The target was uncharacterized protein 029R from Invertebrate iridescent virus 6. Its binding site combined a largely hydrophobic strand, whose backbone offered hydrogen bonds, with neighbouring helices.

Target sequence: MVERLGIAVEDRSPKLRKQAIRERFVLFKKNTERVEKYEYYAIRGQSIYINGRLSKLQSERYPKMIILLDIFCQPNPRNLFLRFKERIDGKSEWENNFTYAGNNIGCTKEMESDMIRIFNELDDEKRDV

Starting antibody Fv: VH: QVQLQESGPGLVKPSETLSLTCTVSGFSISDFNWHWVRQAPGKGLEWLGVIIFPTITYYNTPFTSRLTISVDTSKNQFSLKLSSVTAADTAVYYCARSYNLALDHWGQGTLVTVSS VL: EIVLTQSPDFQSVTPKEKVTITCRASQSASFFLHWYQQKPDQSPKLLIKHATSLASGIPSRFSGSGSGTDFTLTINSLEAEDAATYYCQQSYEQPSTFGQGTKLEIK

Folding the sequences together gives this model.
């Protein structure tokens, strides 16, 4: 348990989408002086809201944040976070190393790089429009 | 096509401020992150800084007191200001776009010479 | 700060040979390591992103491998047009840094 990583997730996606609106997904390391239970922060939603929220998080709470993923997504009912869960579901190796509790994702330290790599692979599967 | 084009004075006097603009075409500046990189004549690449759209800036350590990177979304441009320049700041300056941390598009570069 | 050291600094190579360039990080960069090609009087061009992923439009003779502190760029069957300087860059921690470059020339 001590070696597991927690990800605080903030989802700013609208409940209903009326038209195509760009979304943004950001994963950052908080990099605080005192280790927090959740070392990482993931935020997703419409770009206009995420832009403002990310700026406030950096200036007000996490001035030393290190951005590890910054993905500008096309509008998609199957967002990047959902596609990540689908990619790892049903694989016994992955099921034992990832946990979900409400808005949090836990993984072992050994799996952090694999988690981020999978997100990058999912993003690379998109075509530019 | 995405295109990045640096513009600004090619000659700057010592102690003055070097000011460059990168004009972006083909995509909205609000959909990516924006870097400045320089290369002194005959030398390697030196990362200067980034603006994580829209307001988060990170600067390389030697430049933290002298460098400002900003965006102008109405003109689809971002800029560099480097104050108190010396001859050591003579270099080709590149603007670059990053998507998910990789610098996937670069401008042509513009030579800035710092001389009296 | 993560210092990137490339090897070799310079290599003169024969067309169609396999070329290997290494990049060693002073501390782990995980897989946040990117490779760029710069031909004389041109801007850098992205070759490999995230250690192993080929960038769009890049010929398959280029490949990347490694993670952590040891990274490799490989050119299988070198072509004359591959004469350039190659740079690695880490984006894992601020400030982002480049390696010192590896210049390839054609014999």
């Amino acid at each position: 348990m001590v070696e597991r990583l927690g990800i605080a997730v903030e989802d700013r996606s609208p409940k209903l989408r009326k038209q195509a609106i760009r979304e943004r997904f950001v994963l950052f390391k908080k990099n605080t002086e005192r280790v927090e239970k959740y070392e990482y922060y993931a935020i997703r939603g419409q770009s206009i809201y995420i832009n403002g929220r990310l700026s406030k998080l950096q200036s007000e709470r996490y001035p030393k944040m290190i951005i590890l993923l910054d993905i500008f997504c096309q509008p998609n009912p199957r967002n990047l976070f959902l596609r990540f869960k689908e990619r790892i579901d049903g694989k016994s190796e992955w099921e034992n190393n990832f946990t979900y509790a409400g808005n949090n994702i836990g993984c072992t330290k050994e799996m952090e790089s694999d988690m981020i790599r999978i997100f990058n692979e999912l993003d690379d599967e998109k075509r530019d429009v | 096509q995405v295109q990045l084009q640096e513009s600004g004075p090619g000659l700057v006097k010592p102690s003055e401020t070097l000011s460059l603009t990168c004009t972006v075409s083909g995509f909205s500046i609000s959909d990516f992150n924006w870097h400045w990189v320089r290369q002194a004549p005959g030398k390697g690449l030196e990362w200067l800084g980034v603006i994580i759209f829209p307001t988060i800036t990170y600067y390389n350590t030697p430049f933290t007191s002298r460098l400002t990177i900003s965006v102008d979304t109405s003109k689809n441009q971002f800029s560099l200001k480097l104050s108190s320049v010396t001859a050591a700041d003579t270099a080709v300056y590149y603007c670059a776009r990053s998507y998910n941390l990789a610098l996937d598009h670069w401008g042509q570069g513009t030579l800035v010479t710092v001389s009296s | 700060e993560i210092v990137l050291t490339q090897s070799p600094d310079f290599q003169s190579v024969t067309p169609k040979e396999k070329v290997t360039i290494t990049c060693r990080a002073s501390q782990s960069a995980s897989f946040f390591l990117h490779w760029y090609q710069q031909k004389p009087d041109q801007s850098p061009k992205l070759l490999i992103k995230h250690a192993t992923s080929l960038a769009s439009g890049i010929p398959s003779r280029f490949s990347g491998s490694g993670s952590g502190t040891d990274f490799t760029l490989t050119i299988n069957s070198l072509e004359a047009e591959d004469a350039a300087t190659y740079y690695c860059q880490q984006s894992y921690e601020q400030p982002s840094t480049f390696g010192q470059g590896t210049k390839l020339e054609i014999k």

All structures and binding outcomes here were computed, not measured. Numbering runs sequentially along each chain; binder residues are marked heavy or light, and all others belong to the target.

Initially, heavy Y99, N100 and L101 in CDR-H3 lay against the strand from L68 to F72. CDR-H2 met the helix around N51, and CDR-L1 the helix around I116.

## Round 1: Light 30 and 93

The light chain received S to I at position 30 and E to I at position 93. Predicted binding was essentially unchanged, so the start remained the working design. Light I30 exchanged a hydrogen bond to S113 for packing against it, perhaps an even trade. Light 93 made no steady contact in either form.

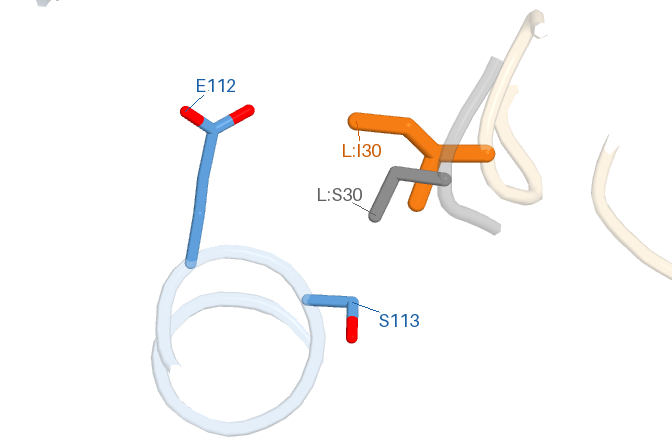
Light S to I at position 30 is shown near E112 and S113, with the old side chain gray, the new orange and target residues blue. Throughout, dashed lines are the polar contacts of just the one model drawn; some don't hold up in repeat predictions, and the text doesn't count them.

## Round 2: Heavy 100, light 53

N to Y at heavy position 100 came with S to R at light position 53. For predicted binding, this was a large step backward. Heavy N100 had hydrogen-bonded to N120 and the D70 backbone, whereas light S53 only grazed D124. Tyrosine may have been too bulky for that polar niche, but no reliable pose emerged.

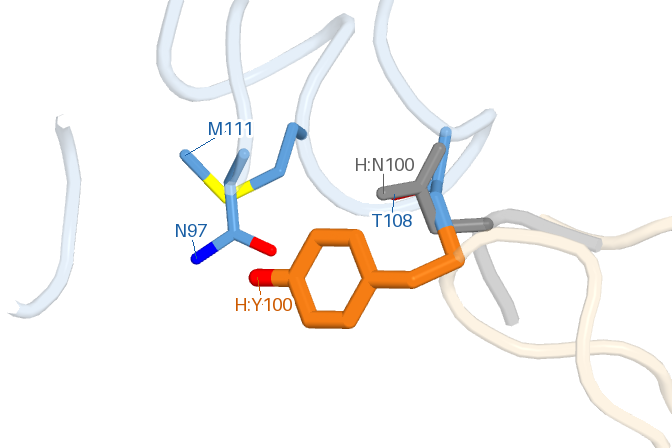
Heavy N to Y at position 100 appears with N97, T108 and M111, the old binder overlaid on the new pose.

## Round 3: Heavy 33 and 100

The heavy chain took N to D at position 33 and N to K at position 100. Together they sharply reduced predicted binding. Both asparagines had hydrogen-bonded to D70. Aspartate might repel that acid and lysine cannot mimic a short amide, though the pose was too uncertain to test either idea.

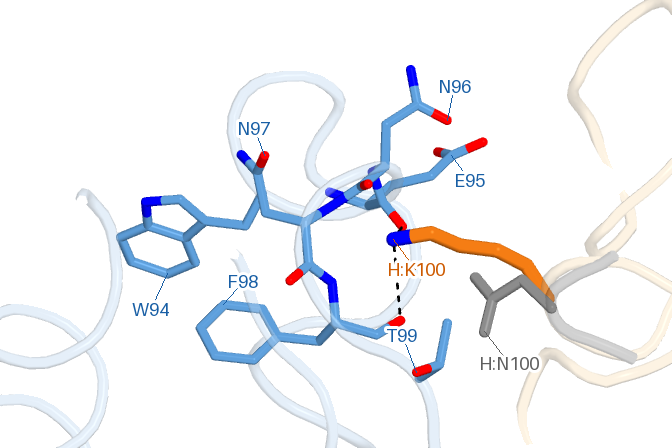
Heavy N to K at position 100 appears with W94 through T99, the old binder overlaid on the new pose.

## Round 4: Light 30 and 31

The light mutations were S to L at position 30 and F to I at position 31. Predicted binding surpassed that of the working design, and both were kept. Light L30 packed against E112 where serine had bonded to S113, and light I31 met I116 where phenylalanine had touched S113 and R117. Pairing two isoleucines plausibly improved the hydrophobic fit, although neither mutation was tested alone.

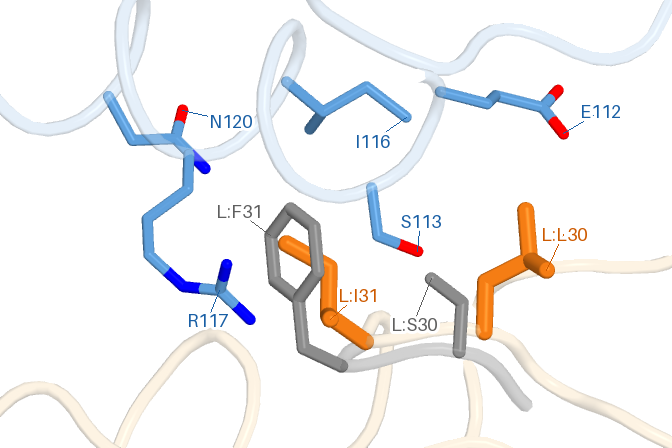
Light S to L at position 30 and F to I at position 31 appear with E112, S113, I116 and R117.

## Round 5: Heavy 53

The sole mutation was F to Y at heavy position 53. The predicted change in binding was a decrease. Heavy Y53 kept a backbone hydrogen bond with R24 and replaced packing against N51 with another, while heavy T55 lost its bond to S55. Accommodating the hydroxyl may have unsettled CDR-H2.

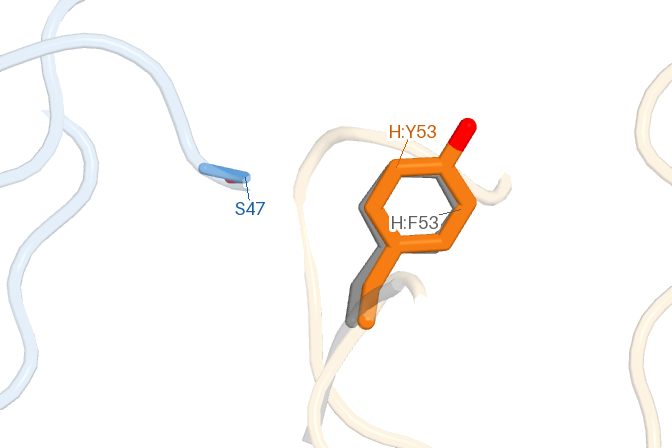
Heavy F to Y at position 53 appears with S47, the old binder overlaid on the new pose.

## Round 6: Light 32

Next came F to H at light position 32. In terms of predicted binding it was an improvement, and it joined the working design. Histidine preserved the packing against L68 and I116 and added a hydrogen bond to the L68 backbone. A ring that could also satisfy a backbone polar group probably explained the gain.

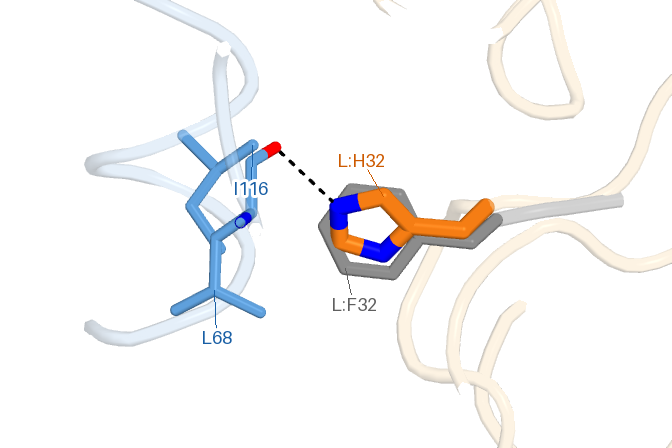
Light F to H at position 32 is shown with L68 and I116.

## Round 7: Light 32 and 92

The light chain took H to F at position 32 and Y to F at position 92. The effect was to cut predicted binding greatly. Both rings still packed, but light 32 lost its bond to the L68 backbone and light 92 its bond to K29. The drop seemed larger than undoing round 6 would explain, suggesting the tyrosine hydroxyl mattered too.

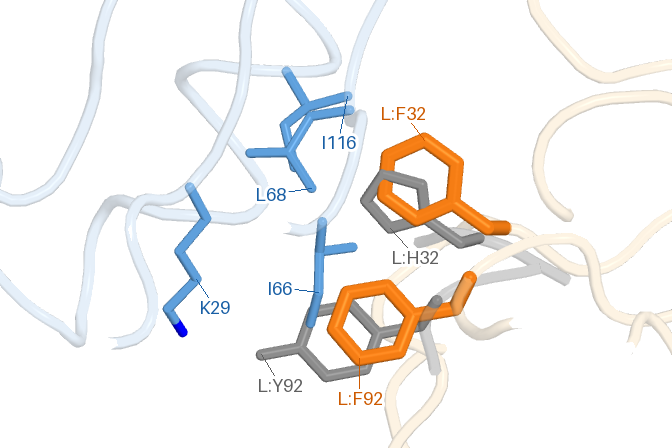
Light H to F at position 32 and Y to F at position 92 appear with K29, I66, L68 and I116.

## Round 8: Heavy 99, light 49

Y to V at heavy position 99 accompanied K to Y at light position 49. Predicted binding trailed far behind the working design's. Heavy Y99 had packed against I71 and F72 and hydrogen-bonded to D123 and the F72 backbone; light K49, in the framework, had formed a salt bridge with D124. Either loss could have mattered, and no dependable pose remained.

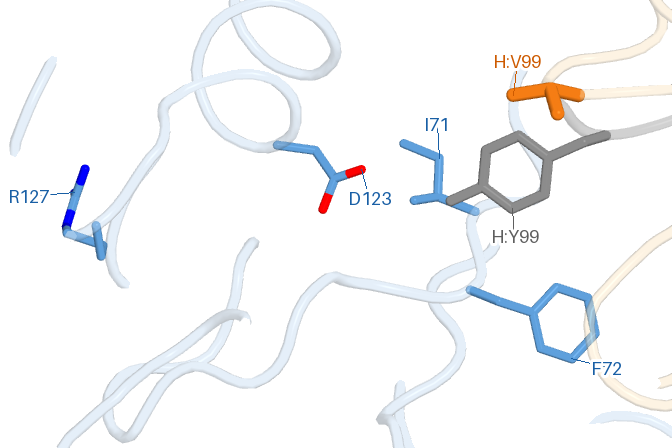
Heavy Y to V at position 99 is shown with I71, F72, D123 and R127.

## Round 9: Heavy 32 and 100

The heavy mutations were F to M at position 32 and N to M at position 100. The prediction was a large decrease in binding. Heavy F32 had only brushed R22 and F72, so losing the amide of heavy N100 seemed the likelier cause, though the variant could not be placed confidently.

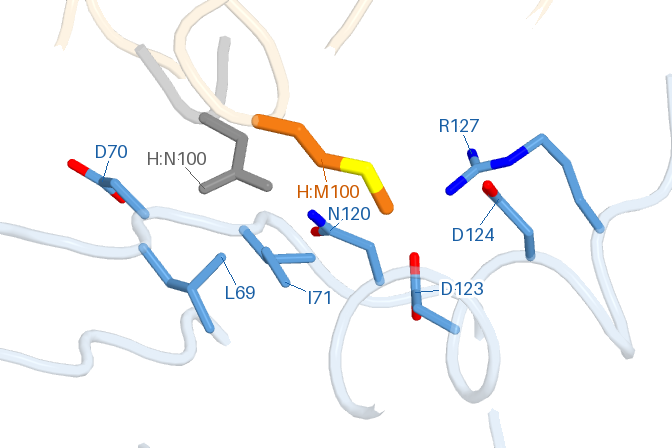
Heavy N to M at position 100 is shown with D70, I71 and N120.

## Round 10: Heavy 32, light 32

F to W at heavy position 32 was paired with H to V at light position 32. Modelled binding took a step backward. Heavy W32 gained packing against F72, but light V32 lost L68 and scarcely reached I116. Valine, short and nonpolar, could apparently replace neither histidine's ring nor its hydrogen bond.

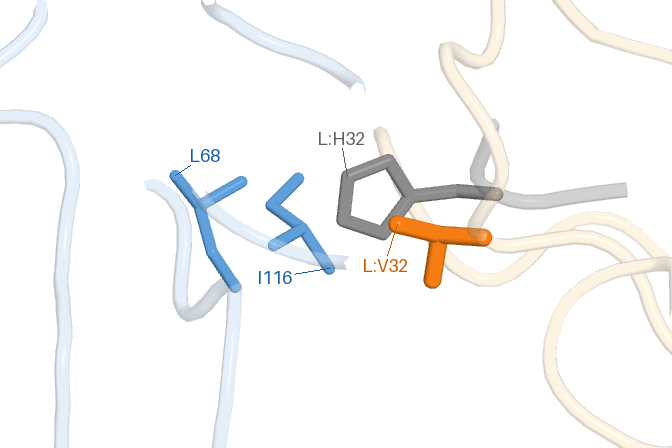
Light H to V at position 32 is shown with L68 and I116.

## Round 11: Heavy 52 and 99

The heavy chain received I to R at position 52 and Y to F at position 99. This did essentially nothing to predicted binding. Heavy 52 switched from I67 to N51, and heavy F99 lost tyrosine's hydrogen bonds while packing against R12 and F72. The pose shifted, and new contacts with P14 and K15 may have compensated.

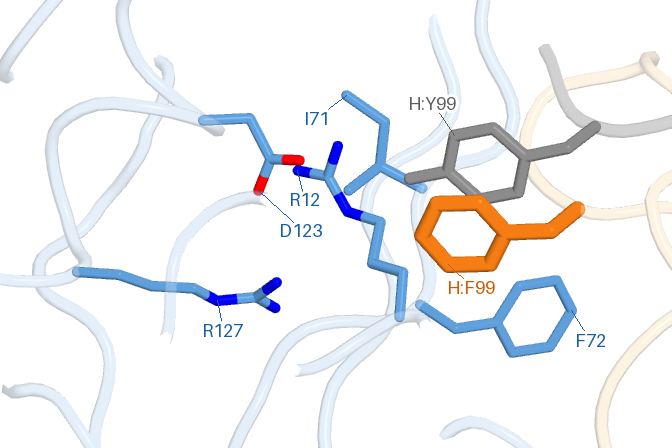
Heavy Y to F at position 99 is shown with R12, F72 and D123.

## Round 12: Heavy 33 and 99

The heavy mutations were N to Y at position 33 and Y to I at position 99. Predicted binding resembled that of the working design. Heavy I99 made no lasting contact, but heavy Y33 both bonded to and packed against D70, and heavy D31 and F32 covered F72, possibly offsetting the loss.

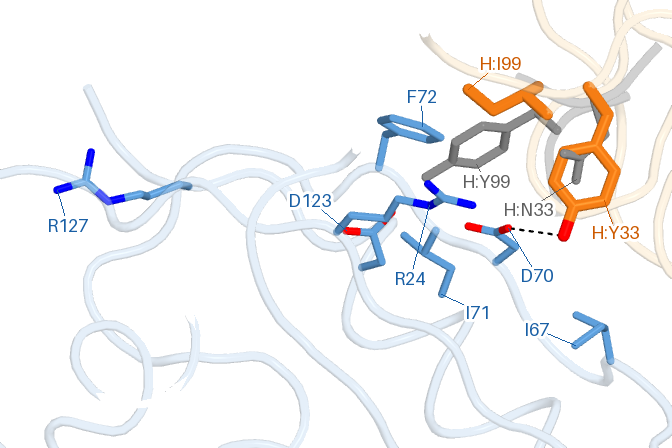
Heavy N to Y at position 33 and Y to I at position 99 appear with D70, F72 and D123.

## Round 13: Heavy 30, light 30

S to N at heavy position 30 came with L to A at light position 30. Predicted binding decreased. Heavy 30 stayed marginal, while light A30 merely grazed the helix where leucine had packed against E112. Alanine may have been too small, although a shifted pose complicated that reading.

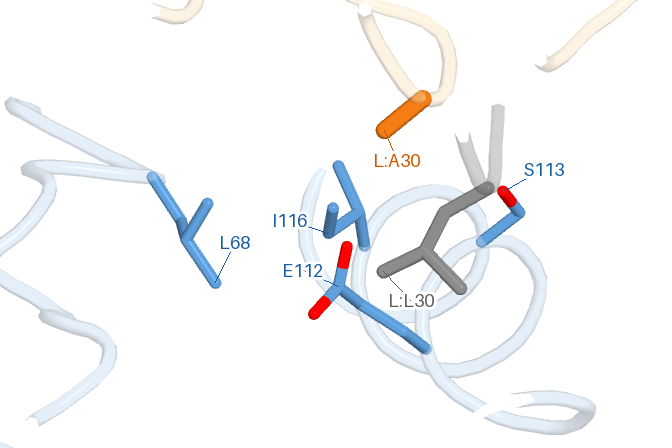
Light L to A at position 30 is shown with E112, S113 and I116.

## Round 14: Heavy 54, light 30

P to Q at heavy position 54 accompanied L to E at light position 30. For predicted binding, this was neither gain nor loss. Heavy Q54 added a hydrogen bond to N51, and light E30 traded E112 packing for a bond to S113. These perhaps balanced losses elsewhere, including the bond from light H32 to L68.

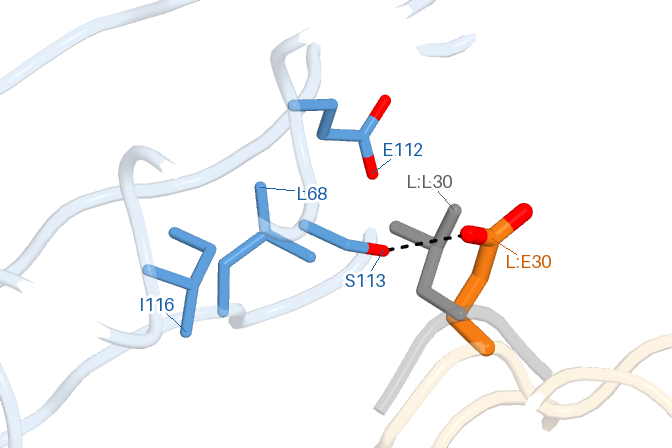
Light L to E at position 30 is shown with E112 and S113.

## Round 15: Heavy 101, light 30

L to V at heavy position 101 was combined with L to K at light position 30. The pair greatly weakened predicted binding. The leucines had packed against I67 and L68, and against E112, respectively. Valine may have fallen short of the strand, and lysine's opposite charge to E112 brought no evident rescue, but the pose was unreliable.

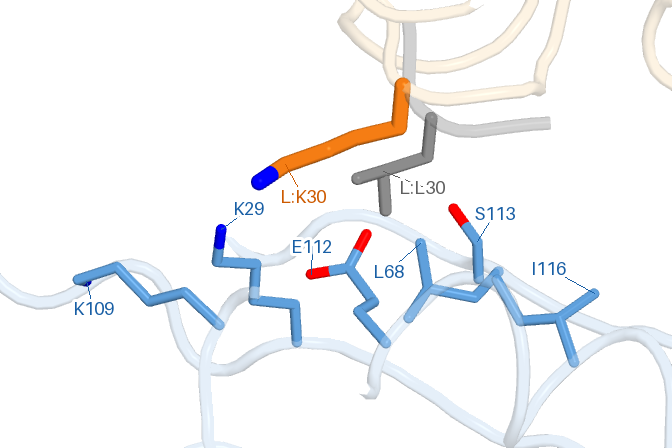
Light L to K at position 30 is shown with K109, E112 and S113.

## Round 16: Light 30 and 32

The light chain took L to E at position 30 and H to F at position 32. Computed binding fell far below the working design's. Light E30 sat near the like charge of E112, and light F32 could not hydrogen-bond to L68. Since glutamate was tolerated in round 14, any repulsion probably depended on its surroundings.

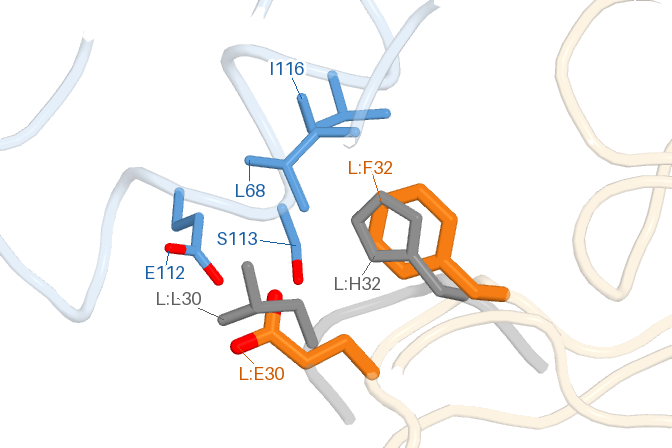
Light L to E at position 30 and H to F at position 32 appear with L68, E112 and I116.

## Round 17: Heavy 52, light 55

I to L at heavy position 52 came with A to V at light position 55. Predicted binding increased, and both were kept. Heavy 52 exchanged I67 packing for a backbone hydrogen bond with N51, heavy F53 gained one too, and heavy P54 reached S47 and I48. Leucine's different branching may have reseated CDR-H2. Light V55 made no steady contact, though an indirect contribution remained possible.

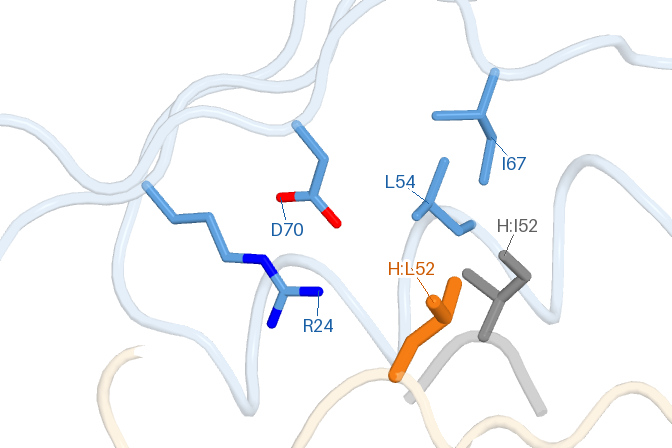
Heavy I to L at position 52 is shown with R24, L54, I67 and D70.

## The resulting design

Round 17 gave the best design, predicted to bind far better than the start. It carried heavy L52 and light L30, I31, H32 and V55.

Final sequence: VH: QVQLQESGPGLVKPSETLSLTCTVSGFSISDFNWHWVRQAPGKGLEWLGVILFPTITYYNTPFTSRLTISVDTSKNQFSLKLSSVTAADTAVYYCARSYNLALDHWGQGTLVTVSS VL: EIVLTQSPDFQSVTPKEKVTITCRASQSALIHLHWYQQKPDQSPKLLIKHATSLVSGIPSRFSGSGSGTDFTLTINSLEAEDAATYYCQQSYEQPSTFGQGTKLEIK

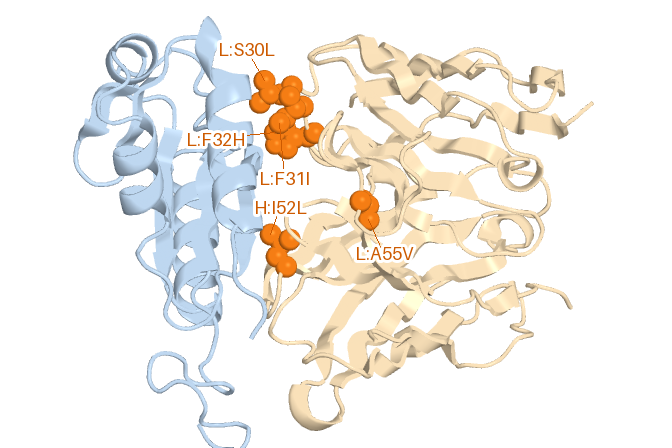
The final complex shows the target pale blue, the binder pale orange and the mutated side chains as orange spheres.

Along the target strand, the predictions favored packing combined with hydrogen bonds: asparagine at heavy 100 for D70 and N120, leucine at heavy 101 for I67 and L68, histidine at light 32 for the L68 backbone, and tyrosine at light 92 for K29. Heavy Y99 made extensive contacts but was replaceable in some combinations. At the helices, they favored aliphatic side chains at light 30 and 31, with leucine at heavy 52 and phenylalanine at heavy 53.

They disfavored tyrosine at heavy 53 and nonpolar residues at light 32. On the evidence of paired mutations only, they also argued against replacing heavy N100 or light K49, shortening heavy L101 or light L30, and removing the hydroxyl of light Y92.